Student: The target is the bacterial damage-inducible protein DinB.

Target sequence: MDINDFRRLFVYDAWANHEALVALRAAEAKPPRSLQFMAHIVAAERLWLERLEQRAQTLPVWPDFTVEQCDSQAAEQSLHWKNFLEAISDAKLSSEITYTNSKGENWTSRVDDVLLHVIMHSAYHRGQVASDMRAAGFTPAHTDFIHAVRHGFVE

Starting binder sequence: SKRRLSMADYLEFMQRLSDINDQAAAELEKIKKKLEANGYAEKDIEEYDAIMAKYDAKFEALMNEFMN

Modelled complex:
């Protein structure tokens, strides 16, 4: 995948996170696990961008957020991710970053592997949100990638 | 000789992820009914968490297959 593929996937990711939060906000009683998973998505996406930009971690990875806090974080992060991806080229995708995990271990990862991890990780947790929403009697968002493409939410 | 992923490879990943999530949803529905019936007993909470850990492991295995 090239940088244009990743820009397209992150447009999708931002749309999908927004749709999941719209559905969660519409639920009369917020299912607690659904809220926890959405909070984790936005916190993990923020953490990975902080790592890519060599900034310190500012959120715990499982923050105690309201749906309104998740919505504010997702909106702000969508702009920051867009700006980051516009500023890098294909040559940057094979470059590496070094970071320290929550256990104090040092890791080195390729930028393209980090980007792909973010997209796959968020998609996985959105699936957990949809399942938990459904089990609580609420209608989850329809965030399938092909659905987004077919309806013009992603090119 | 690490292979770089194509958009076609990504779409295959998303289909397999959807299958994992569907399997997880089916098991979680059954345990959630048990949790409600038994008043959220500790044994049933442990079973719920074990199911989550199983599907987290399936996700990690899928990620390793496509990223390595």
């Amino acid at each position: 995948m090239d940088i244009n593929d990743f820009r397209r996937l992150f447009v999708y990711d931002a749309w999908a996170n927004h749709e999941a939060l719209v559905a969660l906000r519409a639920a009369e009683a917020k299912p607690p696990r659904s809220l926890q998973f959405m909070a984790h998505i936005v916190a993990a996406e923020r953490l990975w961008l902080e790592r890519l930009e060599q900034r310190a971690q500012t959120l715990p990875v499982w923050p105690d957020f309201t749906v309104e806090q998740c919505d504010s974080q997702a909106a702000e992060q969508s702009l920051h991710w867009k700006n980051f991806l516009e500023a890098i080229s294909d040559a940057k995708l094979s470059s590496e970053i070094t970071y320290t995990n929550s256990k104090g271990e040092n890791w080195t990862s390729r930028v393209d592997d980090v980007l792909l991890h973010v997209i796959m990780h968020s998609a996985y947790h959105r699936g957990q949100v949809a399942s938990d929403m459904r089990a609580a009697g609420f209608t989850p968002a329809h965030t399938d990638f092909i659905h987004a493409v077919r309806h013009g939410f992603v090119e | 000789s690490k292979r770089r992923l194509s958009m076609a490879d990504y779409l295959e990943f998303m289909q397999r992820l959807s299958d994992i999530n569907d399997q997880a949803a089916a098991e979680l529905e059954k345990i959630k009914k048990k949790l409600e019936a038994n008043g959220y007993a500790e044994k049933d909470i442990e079973e719920y968490d074990a199911i989550m850990a199983k599907y987290d492991a399936k996700f990690e295995a899928l990620m390793n297959e496509f990223m390595n």

Tutor: All structures and changes in binding here are computed predictions, not measurements.

Student: What does R4F+D56Y do? The binder's loop residue R4 forms a salt bridge with target D112 near target R110, and D56 in its second helix hydrogen-bonds to target Y124.

Tutor: Predicted affinity falls, so the starting design remains the parent. The new contacts are uncertain. Both mutations replace a charged side chain with an aromatic ring, which may disrupt polar pairings, but either could be responsible.

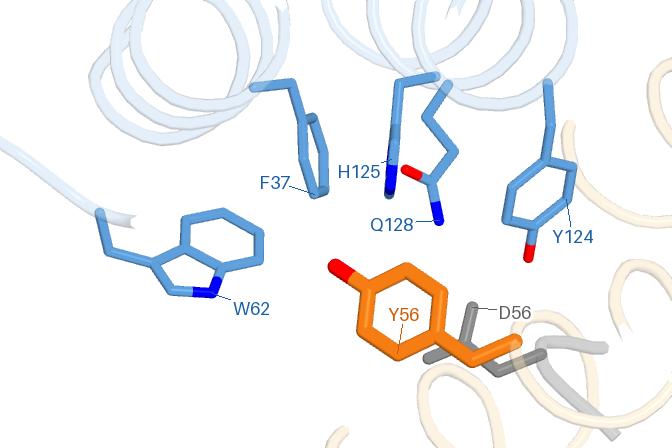
D56Y is overlaid on the parent's pose, with the old side chain gray, the new one orange, and target residues including Y124 and Q128 blue. These views use one predicted model apiece and draw its polar contacts as dashes; a bond that most other predictions lack is treated as absent in the text.

Student: And F13D+M67I? Binder F13 rests against target M120, while binder M67 touches target D113, L116 and H117.

Tutor: Predicted affinity falls sharply, and the variant cannot be placed reliably. A carboxylate against hydrophobic methionine is probably costly, though the branched isoleucine could also fit poorly.

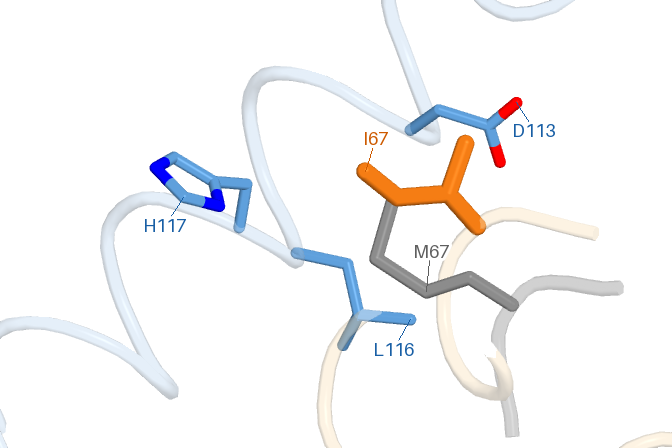
M67I is overlaid on the parent's pose beside target D113, L116 and H117.

Student: What about F13W+K32L, both in the binder's first helix? F13 meets target M120, and K32 lies against target A135.

Tutor: Predicted affinity is about unchanged, and the parent stays. Each new side chain keeps the old partner. Elsewhere, binder E29 gains a salt bridge with target R134, while binder M14 loses target A123, among other shifts. Tryptophan and leucine plausibly supply the same kind of nonpolar surface as phenylalanine and lysine's carbon chain.

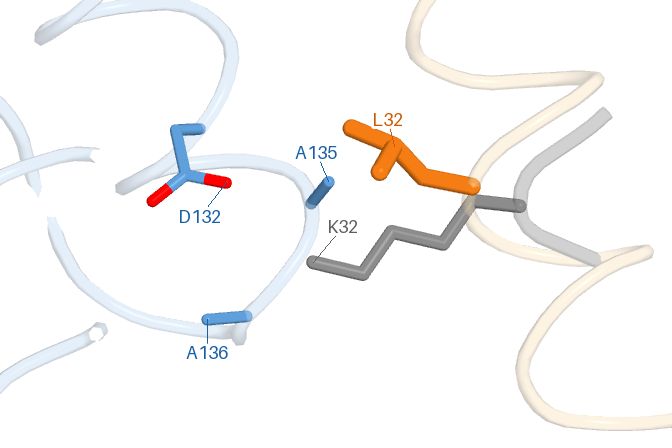
K32L is shown with target D132, A135 and A136.

Student: Binder S6, in the loop, only grazes target M1. How does S6L fare?

Tutor: It lowers predicted affinity. There is no dependable pose, and so faint an original contact does not explain the loss. Serine just before a helix often stabilizes its first turn, so the cause might lie within the binder.

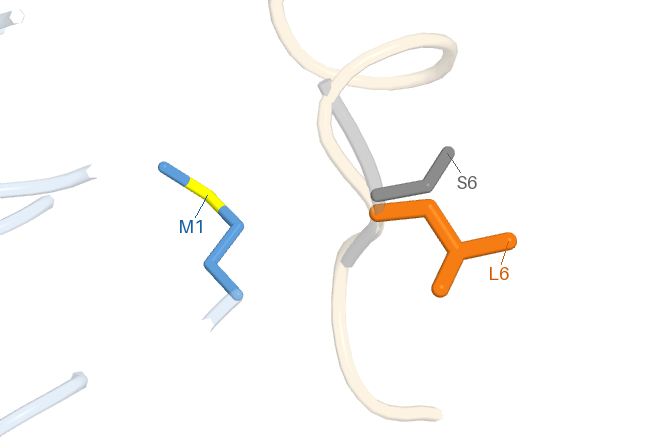
S6L is shown beside target M1.

Student: D49, in the binder's second helix, forms a salt bridge with target R33. What happens with D49V?

Tutor: Predicted affinity holds about level, so the mutation is not kept. Valine makes no lasting target contact, while other changes include a new salt bridge from binder R4 to target D113. The original bridge may be worth little, or such shifts may offset its loss.

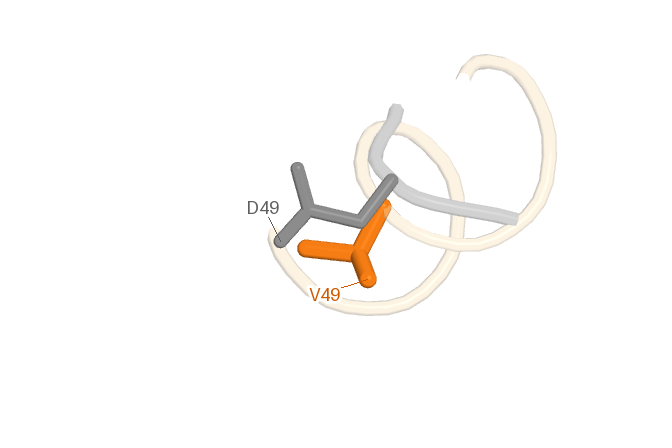
D49V is shown with the parent overlaid on the variant's pose and no target residue near enough to draw.

Student: How about L5E+Y55W? Binder L5 touches target L116 and makes a backbone-to-backbone hydrogen bond with target M1. Binder Y55 just brushes target Y124.

Tutor: There is a large fall in predicted affinity, with the new arrangement unresolved. Glutamate would put a charge where leucine covers nonpolar surface, a likely penalty, but its effect cannot be separated from that of the bulkier tryptophan.

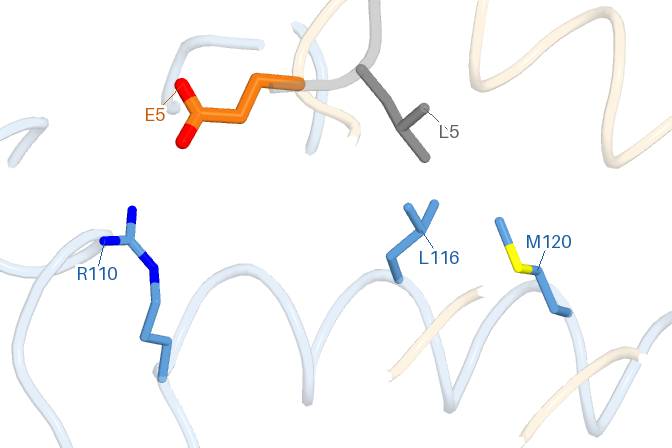
L5E is shown with target R110, L116 and M120.

Student: L17, in the binder's first helix, sits against target A123 and Y124. What does L17S give?

Tutor: Predicted affinity falls. The pose is uncertain, but serine is probably too small and polar to replace leucine against a methyl group and an aromatic ring.

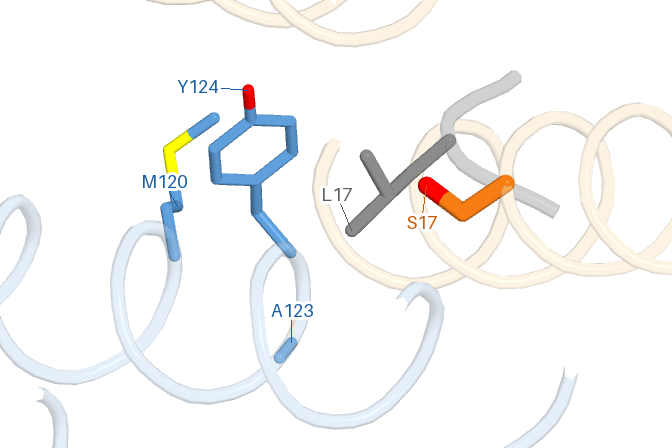
L17S is shown with target M120, A123 and Y124.

Student: And L17E, at that same contact with target A123 and Y124?

Tutor: Here predicted affinity falls steeply, again without a trustworthy structure. Glutamate is closer to leucine in size than serine is, yet does more harm. That suggests that burying a charge, which strips away its surrounding water, costs more here than leaving a gap.

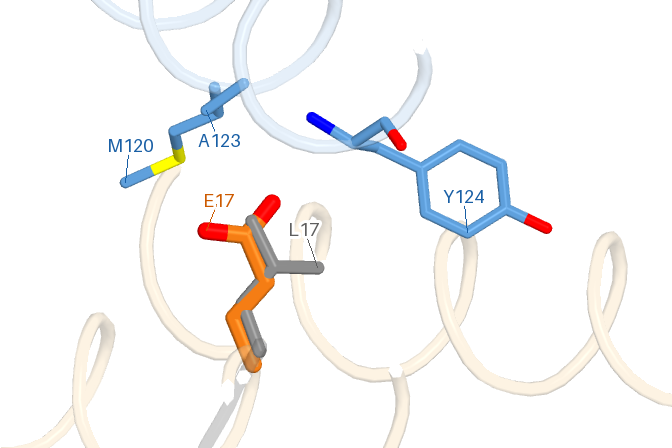
L17E is overlaid on the parent's pose near target M120, A123 and Y124.

Student: What about M67G? That methionine, at the end of the binder's second helix, contacts target D113, L116 and H117.

Tutor: The variant loses predicted affinity, and its placement is unclear. Glycine has no side chain to cover this patch and also tends to loosen helices, so both effects may contribute.

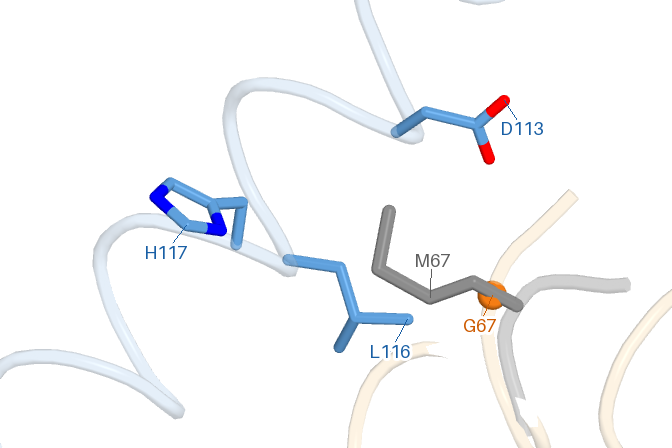
M67G is overlaid on the parent's pose next to target D113, L116 and H117.

Student: What does R4L do alone, given the arginine's salt bridge with target D112 and its closeness to target R110?

Tutor: Predicted affinity drops. No contacts can be assigned with confidence, but leucine cannot form a salt bridge. Losing that attraction seems to outweigh any relief from separating two positive charges.

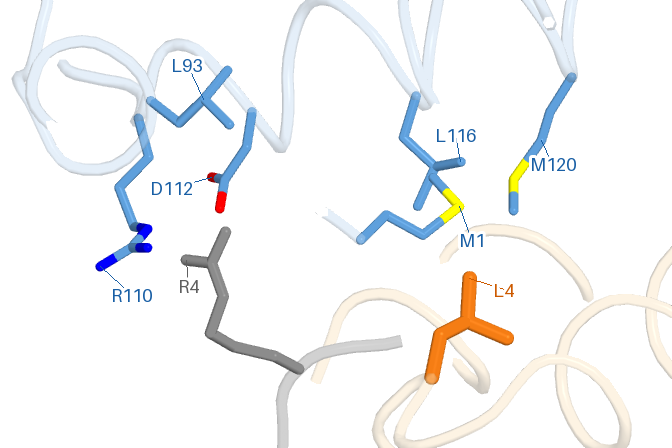
R4L is overlaid on the parent's pose among target residues including R110, D112 and L116.

Student: M63, in the binder's second helix, lies against target H117 and M120. How does M63F turn out?

Tutor: Predicted affinity rises sharply, and this variant becomes the parent. Phenylalanine keeps both partners and also reaches target H121 and Y124. Its broad, rigid ring probably fills this aromatic-lined stretch of helix better than flexible methionine. Elsewhere, binder R4 adds a salt bridge with target D113, and binder Y48 hydrogen-bonds to the backbone of target A135.

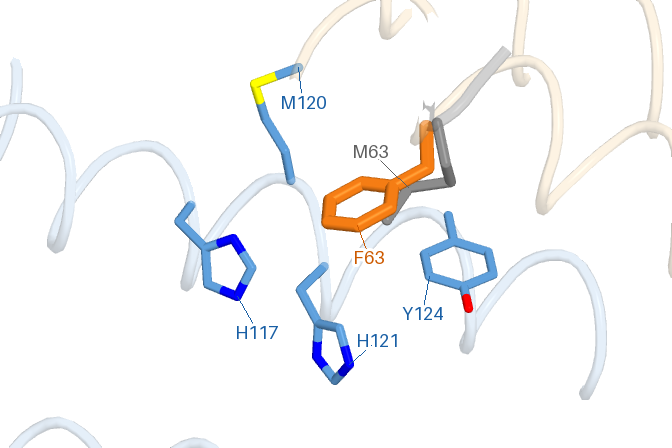
M63F is shown with target H117, M120, H121 and Y124, with the earlier binder overlaid on the variant's pose.

Student: Binder R4 now pairs with target D112 and D113 while resting against target R110. What about R4Q?

Tutor: Predicted affinity falls. Glutamine hydrogen-bonds to target D112, but the salt bridges are gone. Together with R4L, this suggests that the acidic patch favors positive charge, and that polarity alone is not enough.

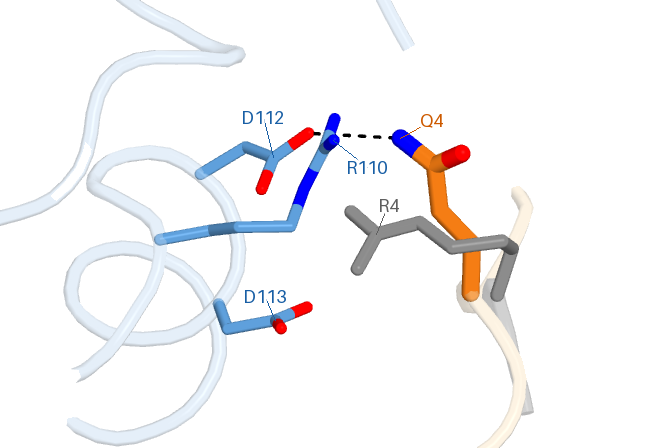
R4Q is shown with target R110, D112 and D113.

Student: And A24S+F63D? Binder A24 has only a glancing contact with target S131, and binder F63 meets target H117, M120, H121 and Y124.

Tutor: Predicted affinity falls a long way, leaving no reliable pose. Trading the ring for a short, charged side chain is the likelier cause, given the effect of M63F, although A24S is not tested alone.

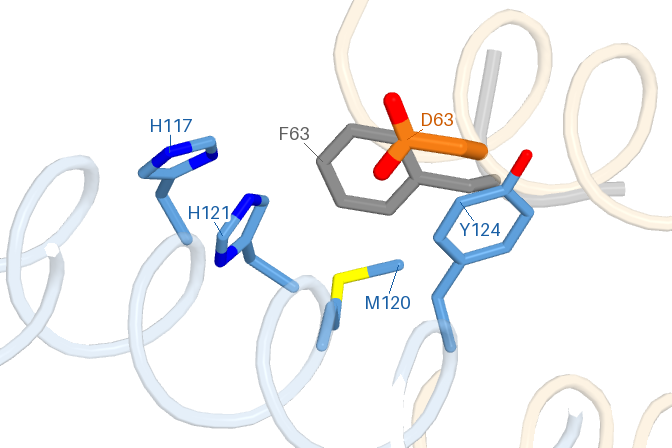
F63D is shown with target H117, M120, H121 and Y124.

Student: Binder K2, in the loop, has no persistent contact with the target. What does K2Q change?

Tutor: Predicted affinity hardly moves, and the parent is retained. Glutamine finds no steady partner either, as expected for a position that probably faces solvent.

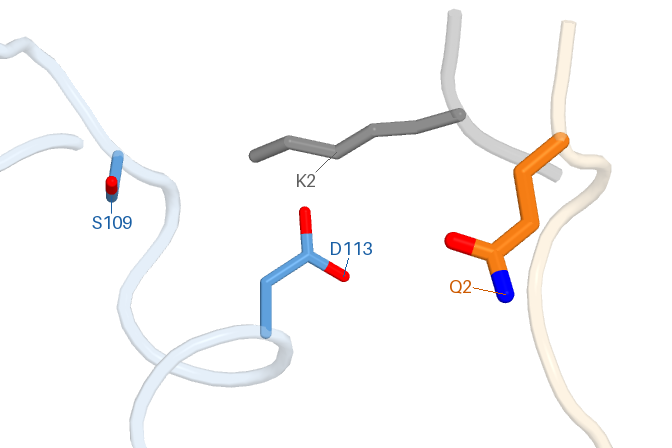
K2Q is shown with target S109 and D113.

Student: Y48, in the binder's second helix, touches target A135 and hydrogen-bonds to its backbone. What happens with Y48R?

Tutor: A large rise in predicted affinity makes this the parent, with M63F retained. Arginine still lies against target A135, though without the hydrogen bond in this structure. Binder M14 gains contact with target F145, and binder D22 comes near the like-charged target D144. These contacts do not readily explain the gain. One possibility is that arginine suits the partial negative charge at the end of the target helix.

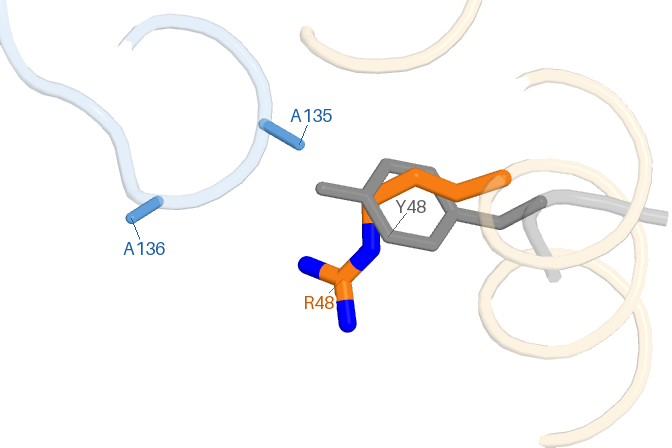
Y48R is shown beside target A135 and A136.

Student: What about Y10V+M52V? Binder Y10 contacts target L9, L116, I119 and M120, and binder M52 contacts target S131, D132 and A135.

Tutor: Predicted affinity rises, and both mutations join the parent. Binder V10 touches target M1, L9 and M120, while binder V52 only skims target R33, S131 and A135. Binder N21 gains a hydrogen bond to target D144, and binder E60 meets target Y124. Smaller side chains may let the helices settle differently, but neither mutation can take the credit alone.

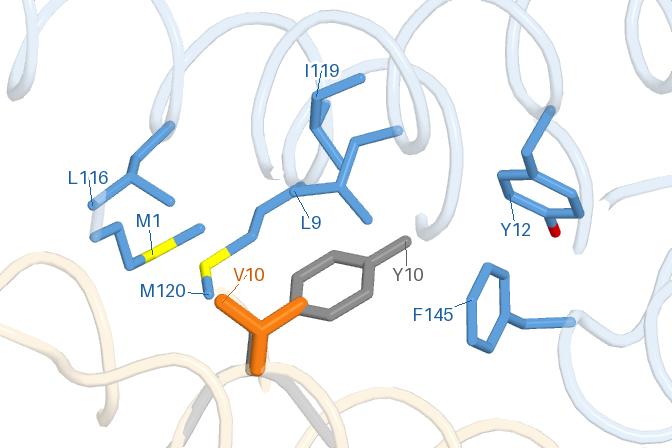
Y10V is shown among target residues including M1, L9, L116 and M120.

Student: How does V10F+F59L compare? Binder V10 touches target M1, L9 and M120, and binder F59 lies along target Y124, G127 and Q128.

Tutor: Predicted affinity is much the same, so neither is adopted. Binder F10 reaches target L9, L116, I119, M120 and F145, and binder L59 keeps the old partners. However, binder M7 loses target L9 and binder M14 loses target Y12. The larger ring may simply gain contact at its neighbors' expense.

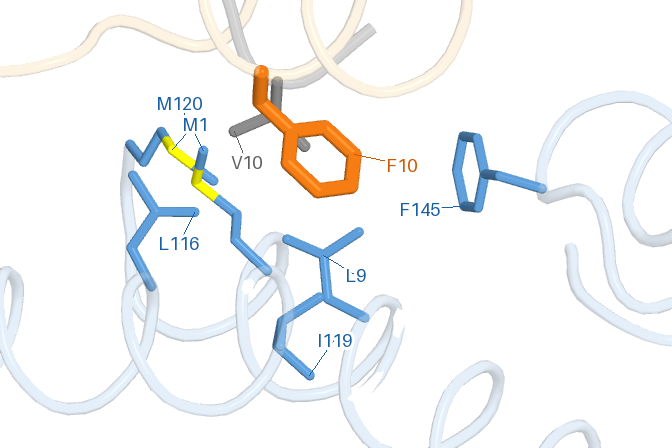
V10F is shown among target residues including L9, I119, M120 and F145.

Student: And F59R alone, replacing the ring that lies along target Y124, G127 and Q128?

Tutor: There is no appreciable change in predicted affinity, and the parent stands. Arginine lies against target Y124 and G127, and hydrogen-bonds to target S131 and the G127 backbone. Binder D56 loses its backbone hydrogen bond with target Q128, and binder M14 loses target Y12, so gains and losses may cancel.

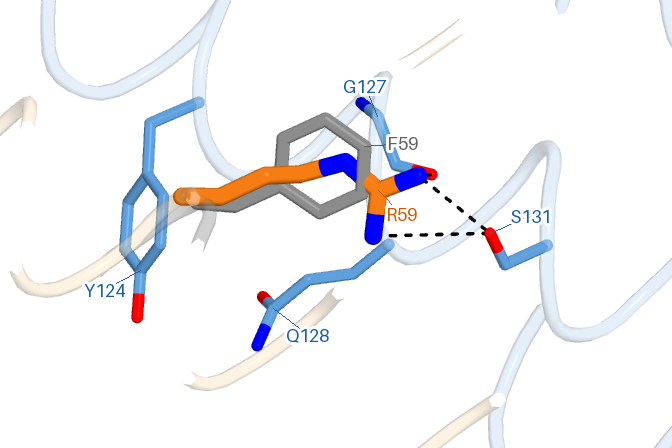
F59R is shown with target Y124, G127, Q128 and S131.

Student: Which design comes out best overall?

Tutor: The one carrying Y10V+Y48R+M52V+M63F, whose predicted affinity is far above the starting binder's and whose interface is modelled with confidence.

Its sequence: SKRRLSMADVLEFMQRLSDINDQAAAELEKIKKKLEANGYAEKDIEERDAIVAKYDAKFEALFNEFMN

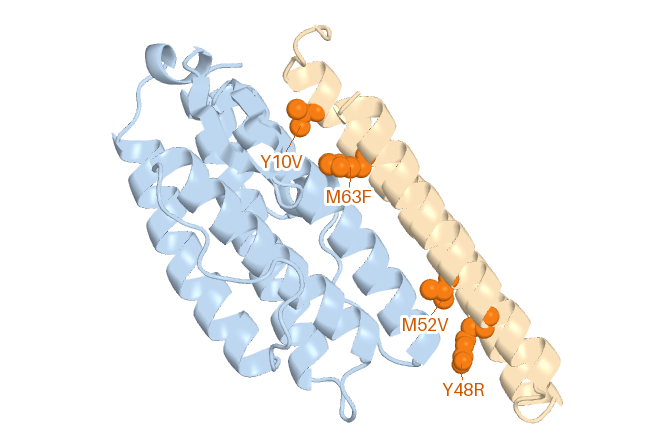
The whole complex is shown with the target pale blue, the binder pale orange, and the side chains of Y10V+Y48R+M52V+M63F as orange spheres.

Student: So what does this target want from a binder?

Tutor: The predictions favor nonpolar cover for the target helix running from L116 to Y124. On the binder, that means phenylalanine at 63, leucine at 17 and a substantial side chain such as methionine at 67. Paired mutations also suggest keeping leucine at 5 and an aromatic ring at 13. At the edges, they favor arginine at binder position 4, facing target D112 and D113, and at 48, beside target A135.

Valines at binder positions 10 and 52 are favored as a pair, while 2, 32, 49 and 59 tolerate the replacements tried. The predictions argue against removing the charge of binder R4, replacing binder S6 with leucine, or cutting back binder L17 or M67. Above all, they disfavor acidic side chains against the target's nonpolar surface, a feature of every variant with a large fall in predicted affinity.